Student: What is the starting design, and how does it sit on its target?

Tutor: It is a nanobody against a cupin type-2 domain-containing protein from Candidatus Jettenia. All structures and binding outcomes here are computed by a predictive model, not measured.

Student: These are the sequences, each numbered sequentially rather than by an antibody scheme.

Target: MGKINVKEQIEFSKEKYVSKILFDSDKARVVLFCLEKGQEVPLHTVKPQVIMLVISGKGSFTVGDKIYKVKPDSVAICESMEAHGMKADEQMVVLASIVPRP

Starting nanobody: QVQLVESGGGLVQAGDSLRLACAASGISISRLVPGWFRQAPGKEREYIARISESGDSNYYADSVKGRYTISRDNAKNTAYLQMNSLKPEDTANYYCAAFDKDDDSDDDVIKYYWGQGTQVTVSS

A model of the two together, with the target as the first chain:
């Protein structure tokens, strides 16, 4: 799989945010998060670094002890084991790259 | 002036329970998203619990999950951290930290209001 059109993968649910694994390997994982207004990806930690890019919408990202207001083209970088999460203030789509260190 | 004041810390033995309180003034706690951090001597500050913004699951760090419960009492304008099955490694200064979920500032970062901390010491 060499190319993915993110807009073709977008899917929302009224019950809960939707996450789709777009790519998964031993070196990287790419996940698409689709949130309706008011939905939250709860705060959590993971061992790899996480790079989060807002594709569309608005909301906030928690990264460690900071909370950032985010909009399209916002990029946040979470270090290993740094608490992170997101909340949608408007319908929001976020592309997350999870990169295990070699 | 928004203030958060922690109370309920102290010296306890391993296996004990303790409840911390975080009293808010200058703002309704229902407008805040309360959480708790802790810092052990020589260690970095750890985010250990937070009330869910969406009404879904509250956050707990793996180190405390299943033992700690965060809650809020809007009538008393106070957030709580119930700590059960305490261990010596839970020894730390505990900080209440909360942010305004309706922040309307021009800043890109939503700032925490911080309490001054309350010490919890768990002896073996």
């Amino acid at each position: 799989m060499g190319k993915i059109n993110v807009k073709e993968q977008i899917e929302f649910s009224k019950e809960k945010y939707v996450s789709k694994i777009l790519f998964d390997s031993d070196k990287a994982r790419v996940v698409l998060f689709c949130l309706e207004k008011g939905q939250e990806v709860p705060l959590h930690t993971v061992k790899p670094q996480v790079i989060m890019l807002v594709i569309s919408g608005k909301g906030s990202f928690t990264v460690g002890d900071k909370i950032y207001k985010v909009k399209p083209d916002s990029v946040a970088i979470c270090e290993s084991m740094e608490a992170h999460g997101m909340k949608a203030d408007e319908q929001m789509v976020v592309l997350a790259s999870i990169v295990p260190r070699p | 002036q928004v203030q958060l004041v922690e109370s309920g810390g102290g010296l306890v033995q391993a296996g004990d329970s303790l409840r911390l309180a975080c009293a808010a003034s200058g703002i309704s706690i229902s407008r805040l998203v309360p959480g708790w951090f802790r810092q052990a001597p020589g260690k970095e500050r750890e985010y250990i619990a937070r009330i869910s913004e969406s009404g879904d699951s509250n956050y707990y760090a793996d180190s405390v999950k299943g033992r700690y419960t965060i809650s809020r009492d809007n009538a008393k304008n106070t957030a709580y951290l119930q700590m059960n099955s305490l261990k010596p490694e839970d020894t730390a200064n505990y900080y209440c930290a909360a942010f305004d979920k309706d922040d309307d500032s021009d800043d890109d970062v939503i700032k925490y209001y911080w309490g001054q901390g309350t010490q919890v010491t768990v002896s073996s």

Tutor: The nanobody's CDR3 runs along the target strand from Ile67 to Lys69, pairing backbone to backbone. CDR2 meets the target's Glu40, Leu43, His44, Thr62 and Lys87. In the framework, Tyr47 rests on target Leu43, while Phe37 and Arg45 engage target Asp65. Each step alters the template, meaning the best design so far.

Student: Step one makes Ser52Glu and Ser54Gln in the nanobody. Both serines hydrogen-bond to target Glu40. What happens?

Tutor: Predicted affinity falls sharply, and no reliable pose emerges. Losing those bonds while adding an acid near Glu40 may be costly in this setting.

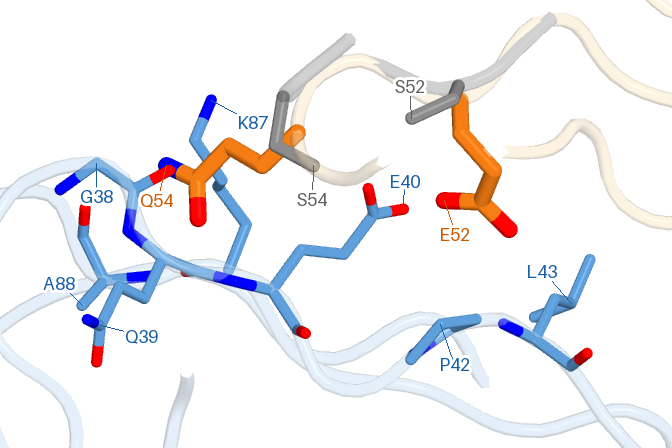
Ser52Glu and Ser54Gln overlaid on the template's pose near Glu40, with old side chains gray, new ones orange and target residues blue. In every panel, a dashed line is a polar contact in that particular model; the text goes by what most predictions agree on, which may be fewer bonds.

Student: Next come Glu53Gln and Ser105His. Glu53 lies near target Glu40 and forms a salt bridge with Lys87; Ser105 makes a backbone hydrogen bond with target Lys69.

Tutor: The calculation strongly disfavors the pair and leaves the binding mode uncertain. Either replacement could be responsible.

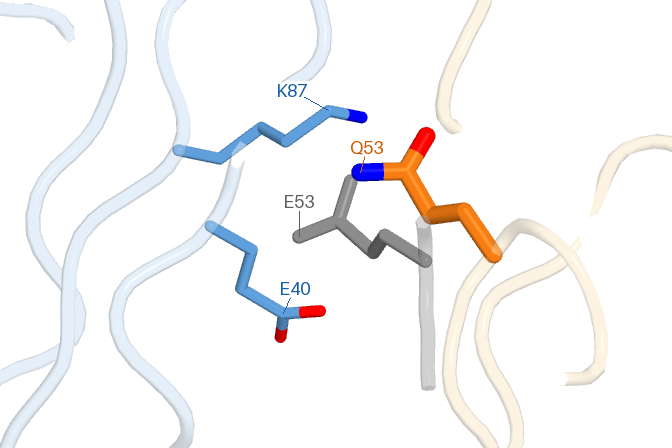
Glu53Gln overlaid on the template's pose, beside target Glu40 and Lys87.

Student: What about Asp103Leu, Asp108Arg and Ile110Val? Asp103 pairs its charge with target Lys69, Asp108 bonds to that residue's backbone, and Ile110 bonds to Ile67's backbone while lying against both.

Tutor: Predicted affinity drops steeply, with no trustworthy placement. Removing two acids and adding a positive charge plausibly suits Lys69 poorly, though the valine may matter too.

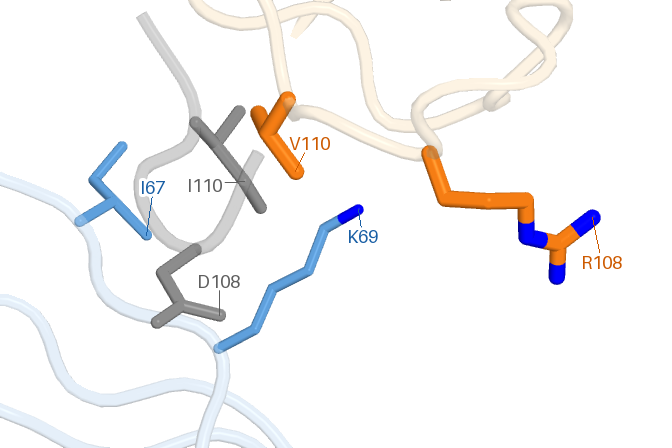
Asp108Arg and Ile110Val overlaid on the template's pose, near target Ile67 and Lys69.

Student: Then Ser52Arg, Asp103Tyr and Tyr112Thr? The first two old residues hold target Glu40 and Lys69, and Tyr112 covers Asp65 and Ile67.

Tutor: This is heavily disfavored, and the model cannot settle on a pose. Three patches change together, so the cause stays open.

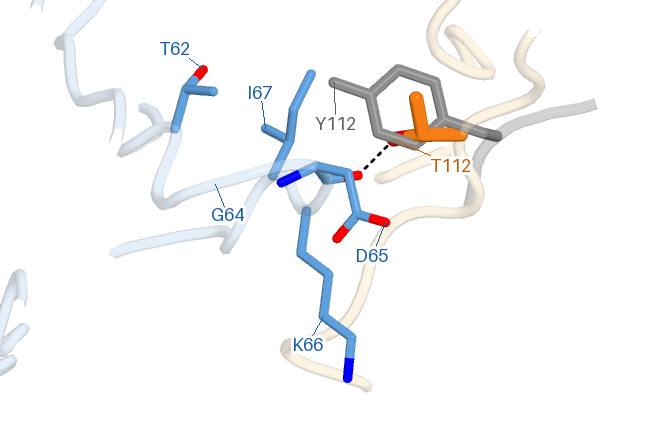
Tyr112Thr near target Asp65 and Ile67.

Student: Step five combines Arg50Phe, Asp104Gln and Ile110Gly. Arg50 hydrogen-bonds to target Thr62, Asp104 only grazes Lys69, and Ile110 sits on the strand.

Tutor: A large fall in predicted affinity follows, without a dependable pose. Phenylalanine cannot supply arginine's hydrogen bond, and glycine has no side chain to pack, so both are suspects.

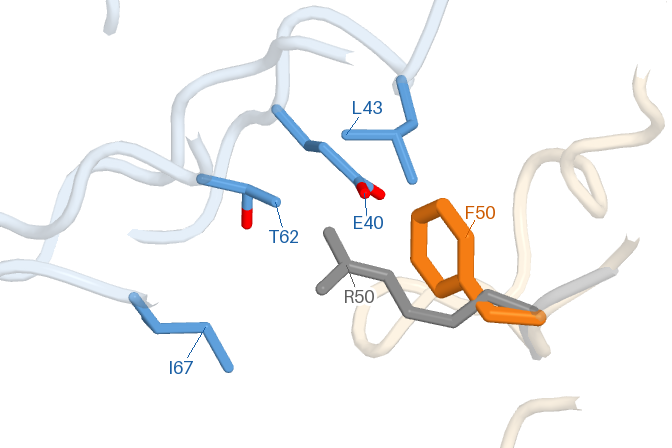
Arg50Phe overlaid on the template's pose, near target Leu43 and Thr62.

Student: And Tyr59Trp, Asp103Gln and Ile110Val? Tyr59 leans on target Leu43 and His44, while the other two flank Lys69.

Tutor: The calculation disfavors them by a wide margin and finds no convincing complex. As in step three, a lost acid accompanies a shortened isoleucine, and their effects cannot be separated.

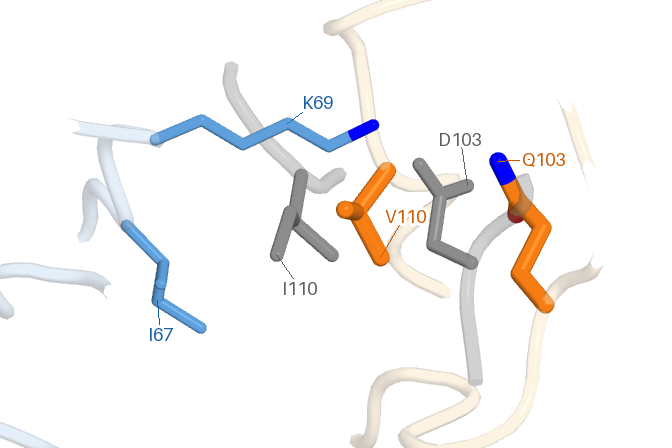
Ile110Val and Asp103Gln overlaid on the template's pose, near target Ile67 and Lys69.

Student: How does Ser54Lys fare alone? The serine touches target Glu40 and bonds to it through side chain and backbone.

Tutor: Predicted affinity falls, though less drastically, and the pose is uncertain. Opposite charge is evidently not enough; lysine may be unable to reproduce serine's hydrogen-bond geometry.

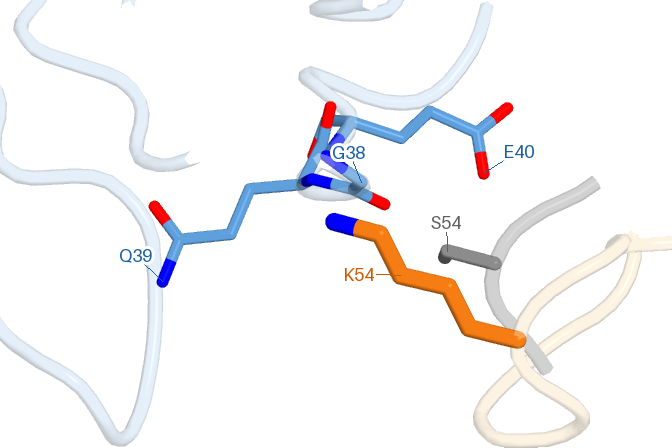
Ser54Lys overlaid on the template's pose, near target Gly38, Gln39 and Glu40.

Student: Now Asp108Glu, Val109Tyr and Ile110Ser. These three line the target strand, with Val109 against Tyr68.

Tutor: They are strongly disfavored, and no firm pose remains. Backbone pairing probably needs neighboring side chains that fit, and here the whole stretch changes.

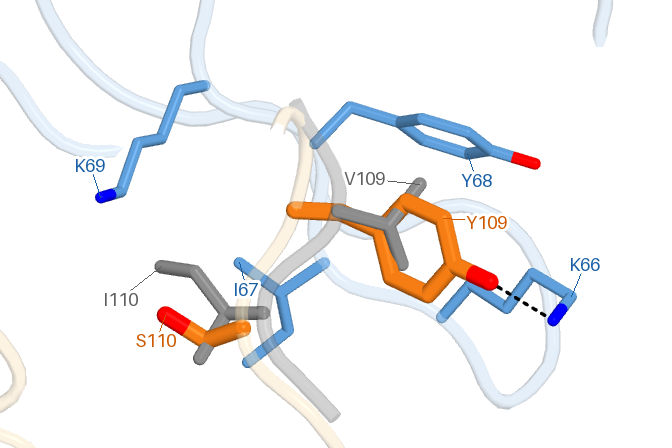
Val109Tyr and Ile110Ser near target Ile67, Tyr68 and Lys69.

Student: What of Ile110Thr by itself, at the contact with target Ile67 and Lys69?

Tutor: Predicted affinity plunges, and the model loses confidence in the placement. Threonine keeps isoleucine's branching but is smaller and polar, which suggests this spot needs nonpolar bulk against Ile67 and the carbon stem of Lys69.

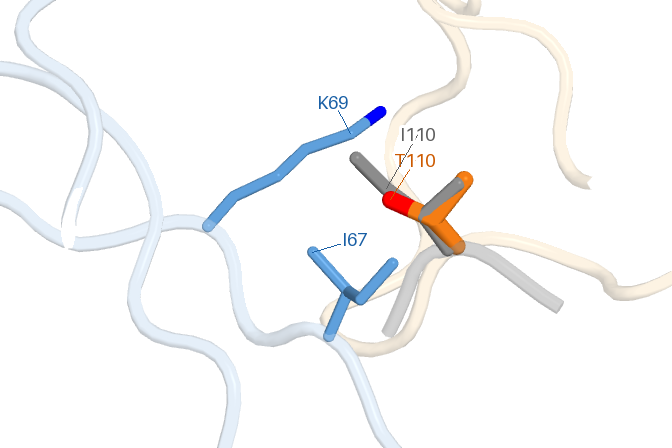
Ile110Thr beside target Ile67 and Lys69.

Student: Step ten makes Tyr59Phe and Val109Ile. The tyrosine contacts target Leu43 and His44, and the valine contacts Tyr68.

Tutor: Predicted affinity rises, and this becomes the template. Both new residues keep the same partners. Shedding a hydroxyl and adding a carbon may improve nonpolar packing, but neither can be credited alone.

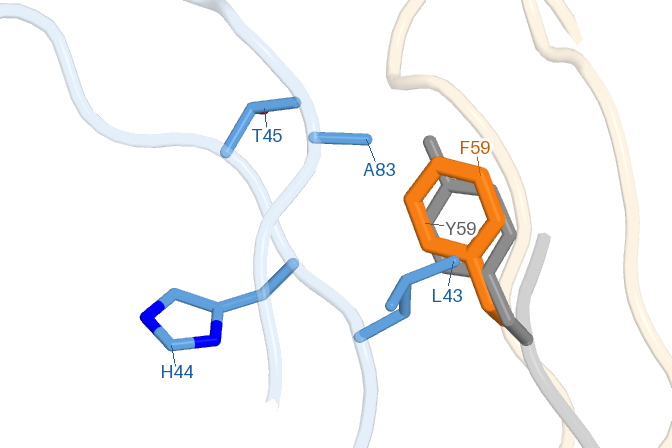
Tyr59Phe near target Leu43, His44, Thr45 and Ala83.

Student: On that template, what do Ser52Glu, Ser54Gln and Phe99His do? The serines still bond to target Glu40, and Phe99 rests on Ile67.

Tutor: The set is sharply disfavored, with no reliable pose. It echoes step one, so the paired serine replacements may be unsuited to this background as well.

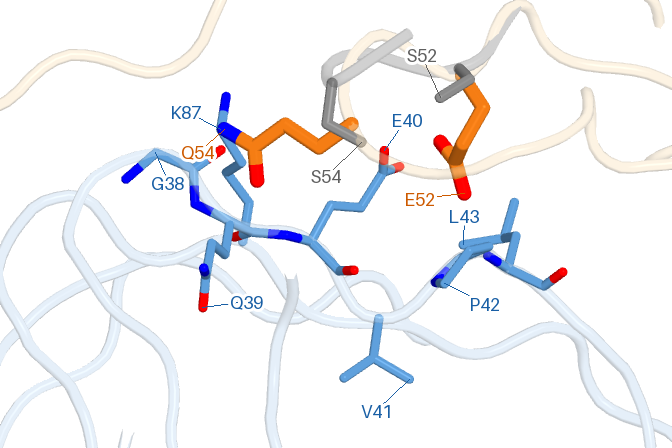
Ser54Gln and Ser52Glu overlaid on the template's pose, near target Glu40, Pro42 and Leu43.

Student: Next are Phe59Lys, Phe99Tyr and Ile110Met. Phe59 lies on target Leu43 and His44, and the other two touch Ile67.

Tutor: Predicted affinity falls a long way, leaving the arrangement unresolved. A charge on a nonpolar patch could be to blame, as could losing isoleucine's branched shape.

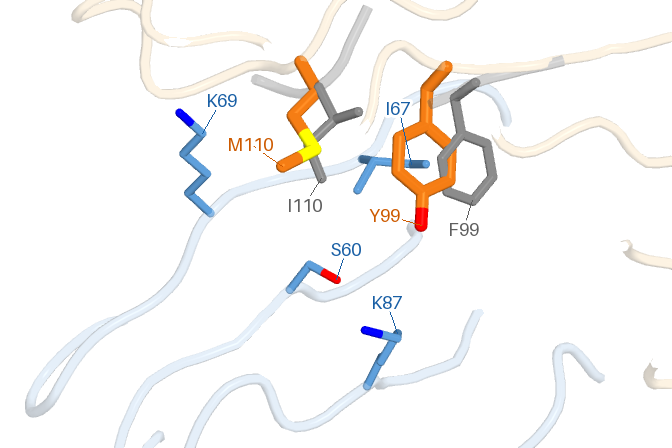
Ile110Met and Phe99Tyr near target Ile67 and Lys69.

Student: How about Glu53Tyr, Ser105Arg and Asp106Tyr? Glu53 has its salt bridge to target Lys87 and a backbone bond with Glu40, Ser105 bonds to Lys69, and Asp106 has no lasting contact.

Tutor: Predicted affinity is about unchanged, so the template stays. Tyr53 keeps the backbone bond and lies against Glu40 and Lys87, Arg105 only brushes Lys69, and Tyr106 stays clear. Nanobody Ser57 gains contact with target Pro42, and Asp103 trades its salt bridge for a backbone bond with Lys69. New packing may offset the lost charge pairs.

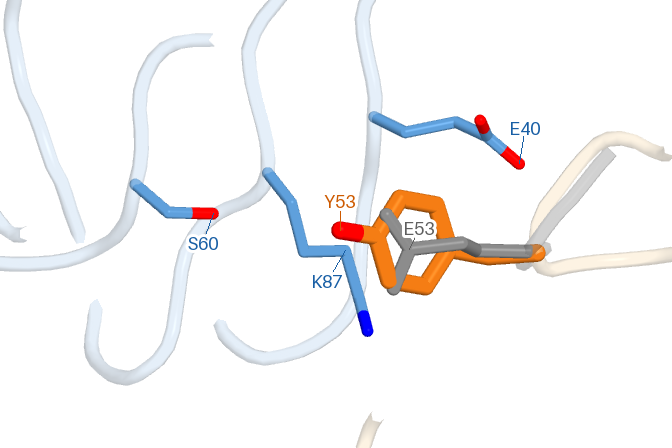
Glu53Tyr near target Glu40 and Lys87.

Student: Then Phe59Ile, Asp107Glu and Asp108Trp? Phe59 covers target Leu43 and His44, Asp107 skims Lys69, and Asp108 pairs with its backbone.

Tutor: The calculation weighs heavily against these and offers no credible pose. Losing the ring at 59 or crowding the strand with tryptophan could each explain it.

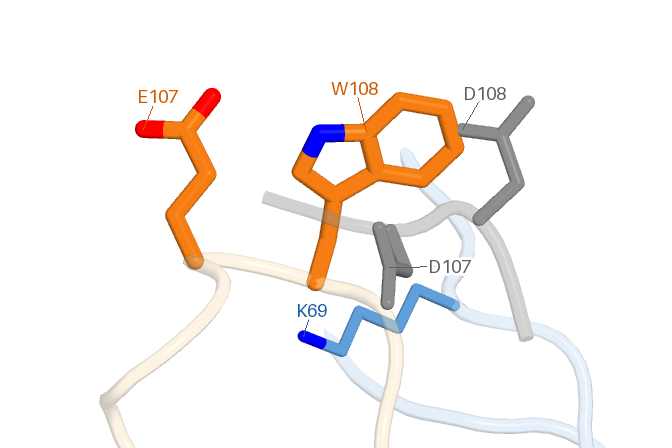
Asp108Trp and Asp107Glu overlaid on the template's pose, beside target Lys69.

Student: Step fifteen brings Ser52Glu, Phe99His and Tyr112Gln. Ser52 bonds to target Glu40, Phe99 touches Ile67, and Tyr112 touches Asp65 and Ile67.

Tutor: This combination is favored and becomes the template. Gln112 hydrogen-bonds to the backbone of Asp65, His99 stays on Ile67, and Glu52 sits near the like-charged Glu40. Nanobody Trp114 now reaches Asp65, and Lys101 gains a backbone bond with target Lys87. Meanwhile Arg50 loses its packing on Thr62, Glu53 its salt bridge, and Ser54 its backbone bond. A smaller residue at 112 may let the interface resettle.

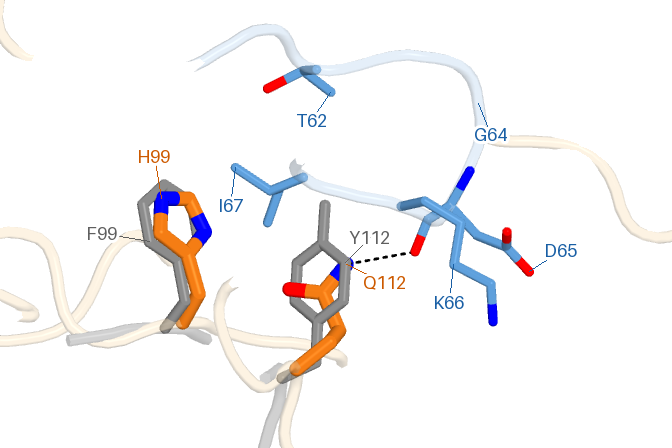
Tyr112Gln and Phe99His near target Asp65 and Ile67.

Student: And Ser54Gln on this template, where the serine still touches and hydrogen-bonds to target Glu40?

Tutor: Predicted affinity rises, and the replacement is kept. Gln54 bonds to the backbones of target Gly38 and Glu40 and lies against Gln39 and Glu40, while Glu52 settles onto Pro42 and Leu43. Glutamine's reach and neutral amide seem to suit this exposed backbone. The variant differs from step eleven's only by Tyr112Gln, so that replacement is decisive in this combination, though the contacts do not show why.

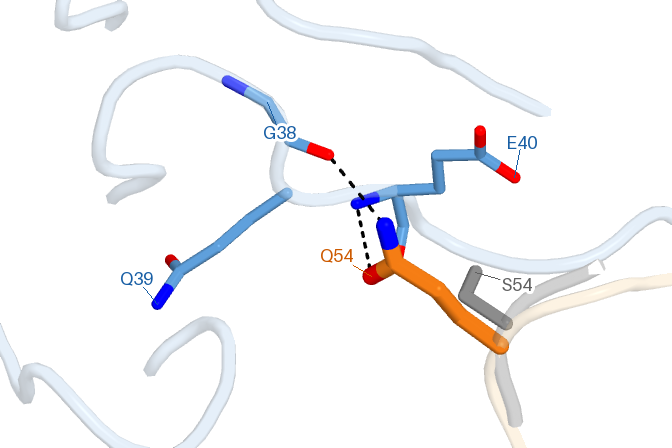
Ser54Gln beside target Gly38, Gln39 and Glu40.

Student: Which design is best overall?

Tutor: That one, carrying Ser52Glu, Ser54Gln, Tyr59Phe, Phe99His, Val109Ile and Tyr112Gln. Its predicted affinity is far above the start's, and its interface is modelled confidently, although Gln112 no longer shows a steady target contact.

Final nanobody: QVQLVESGGGLVQAGDSLRLACAASGISISRLVPGWFRQAPGKEREYIARIEEQGDSNFYADSVKGRYTISRDNAKNTAYLQMNSLKPEDTANYYCAAHDKDDDSDDDIIKQYWGQGTQVTVSS

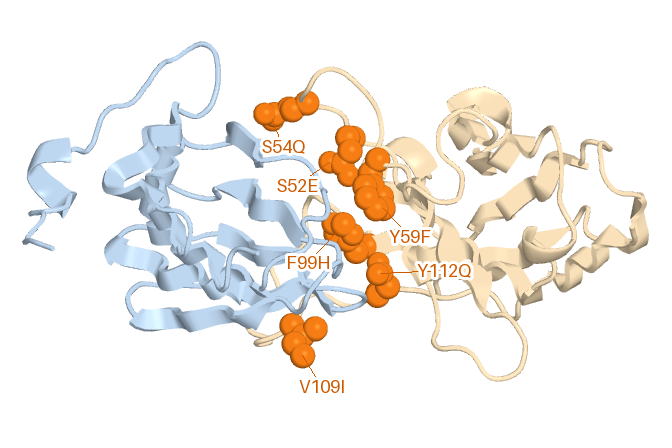
The whole final complex, with the target pale blue, the nanobody pale orange and side chains that differ from the start as orange spheres.

Student: So what does this target want from a binder?

Tutor: The predictions favor backbone pairing with the target's Ile67 to Lys69 strand through nanobody positions 108 and 110, with isoleucine at 109 and 110. Every variant replacing Ile110 is disfavored, though only threonine appears alone. Acids at 103 and 108 near Lys69 look worth keeping, on evidence from combined replacements.

They also favor phenylalanine at 59 over target Leu43 and His44, with Arg50 retained at Thr62, and Phe37, Arg45 and Trp114 around target Asp65. Near target Glu40, glutamine at 54 is favored in the company of Glu52, His99 and Gln112. They argue against a small polar residue at 110, lysine at 54, and combining Glu52 with Gln54 while tyrosine remains at 112.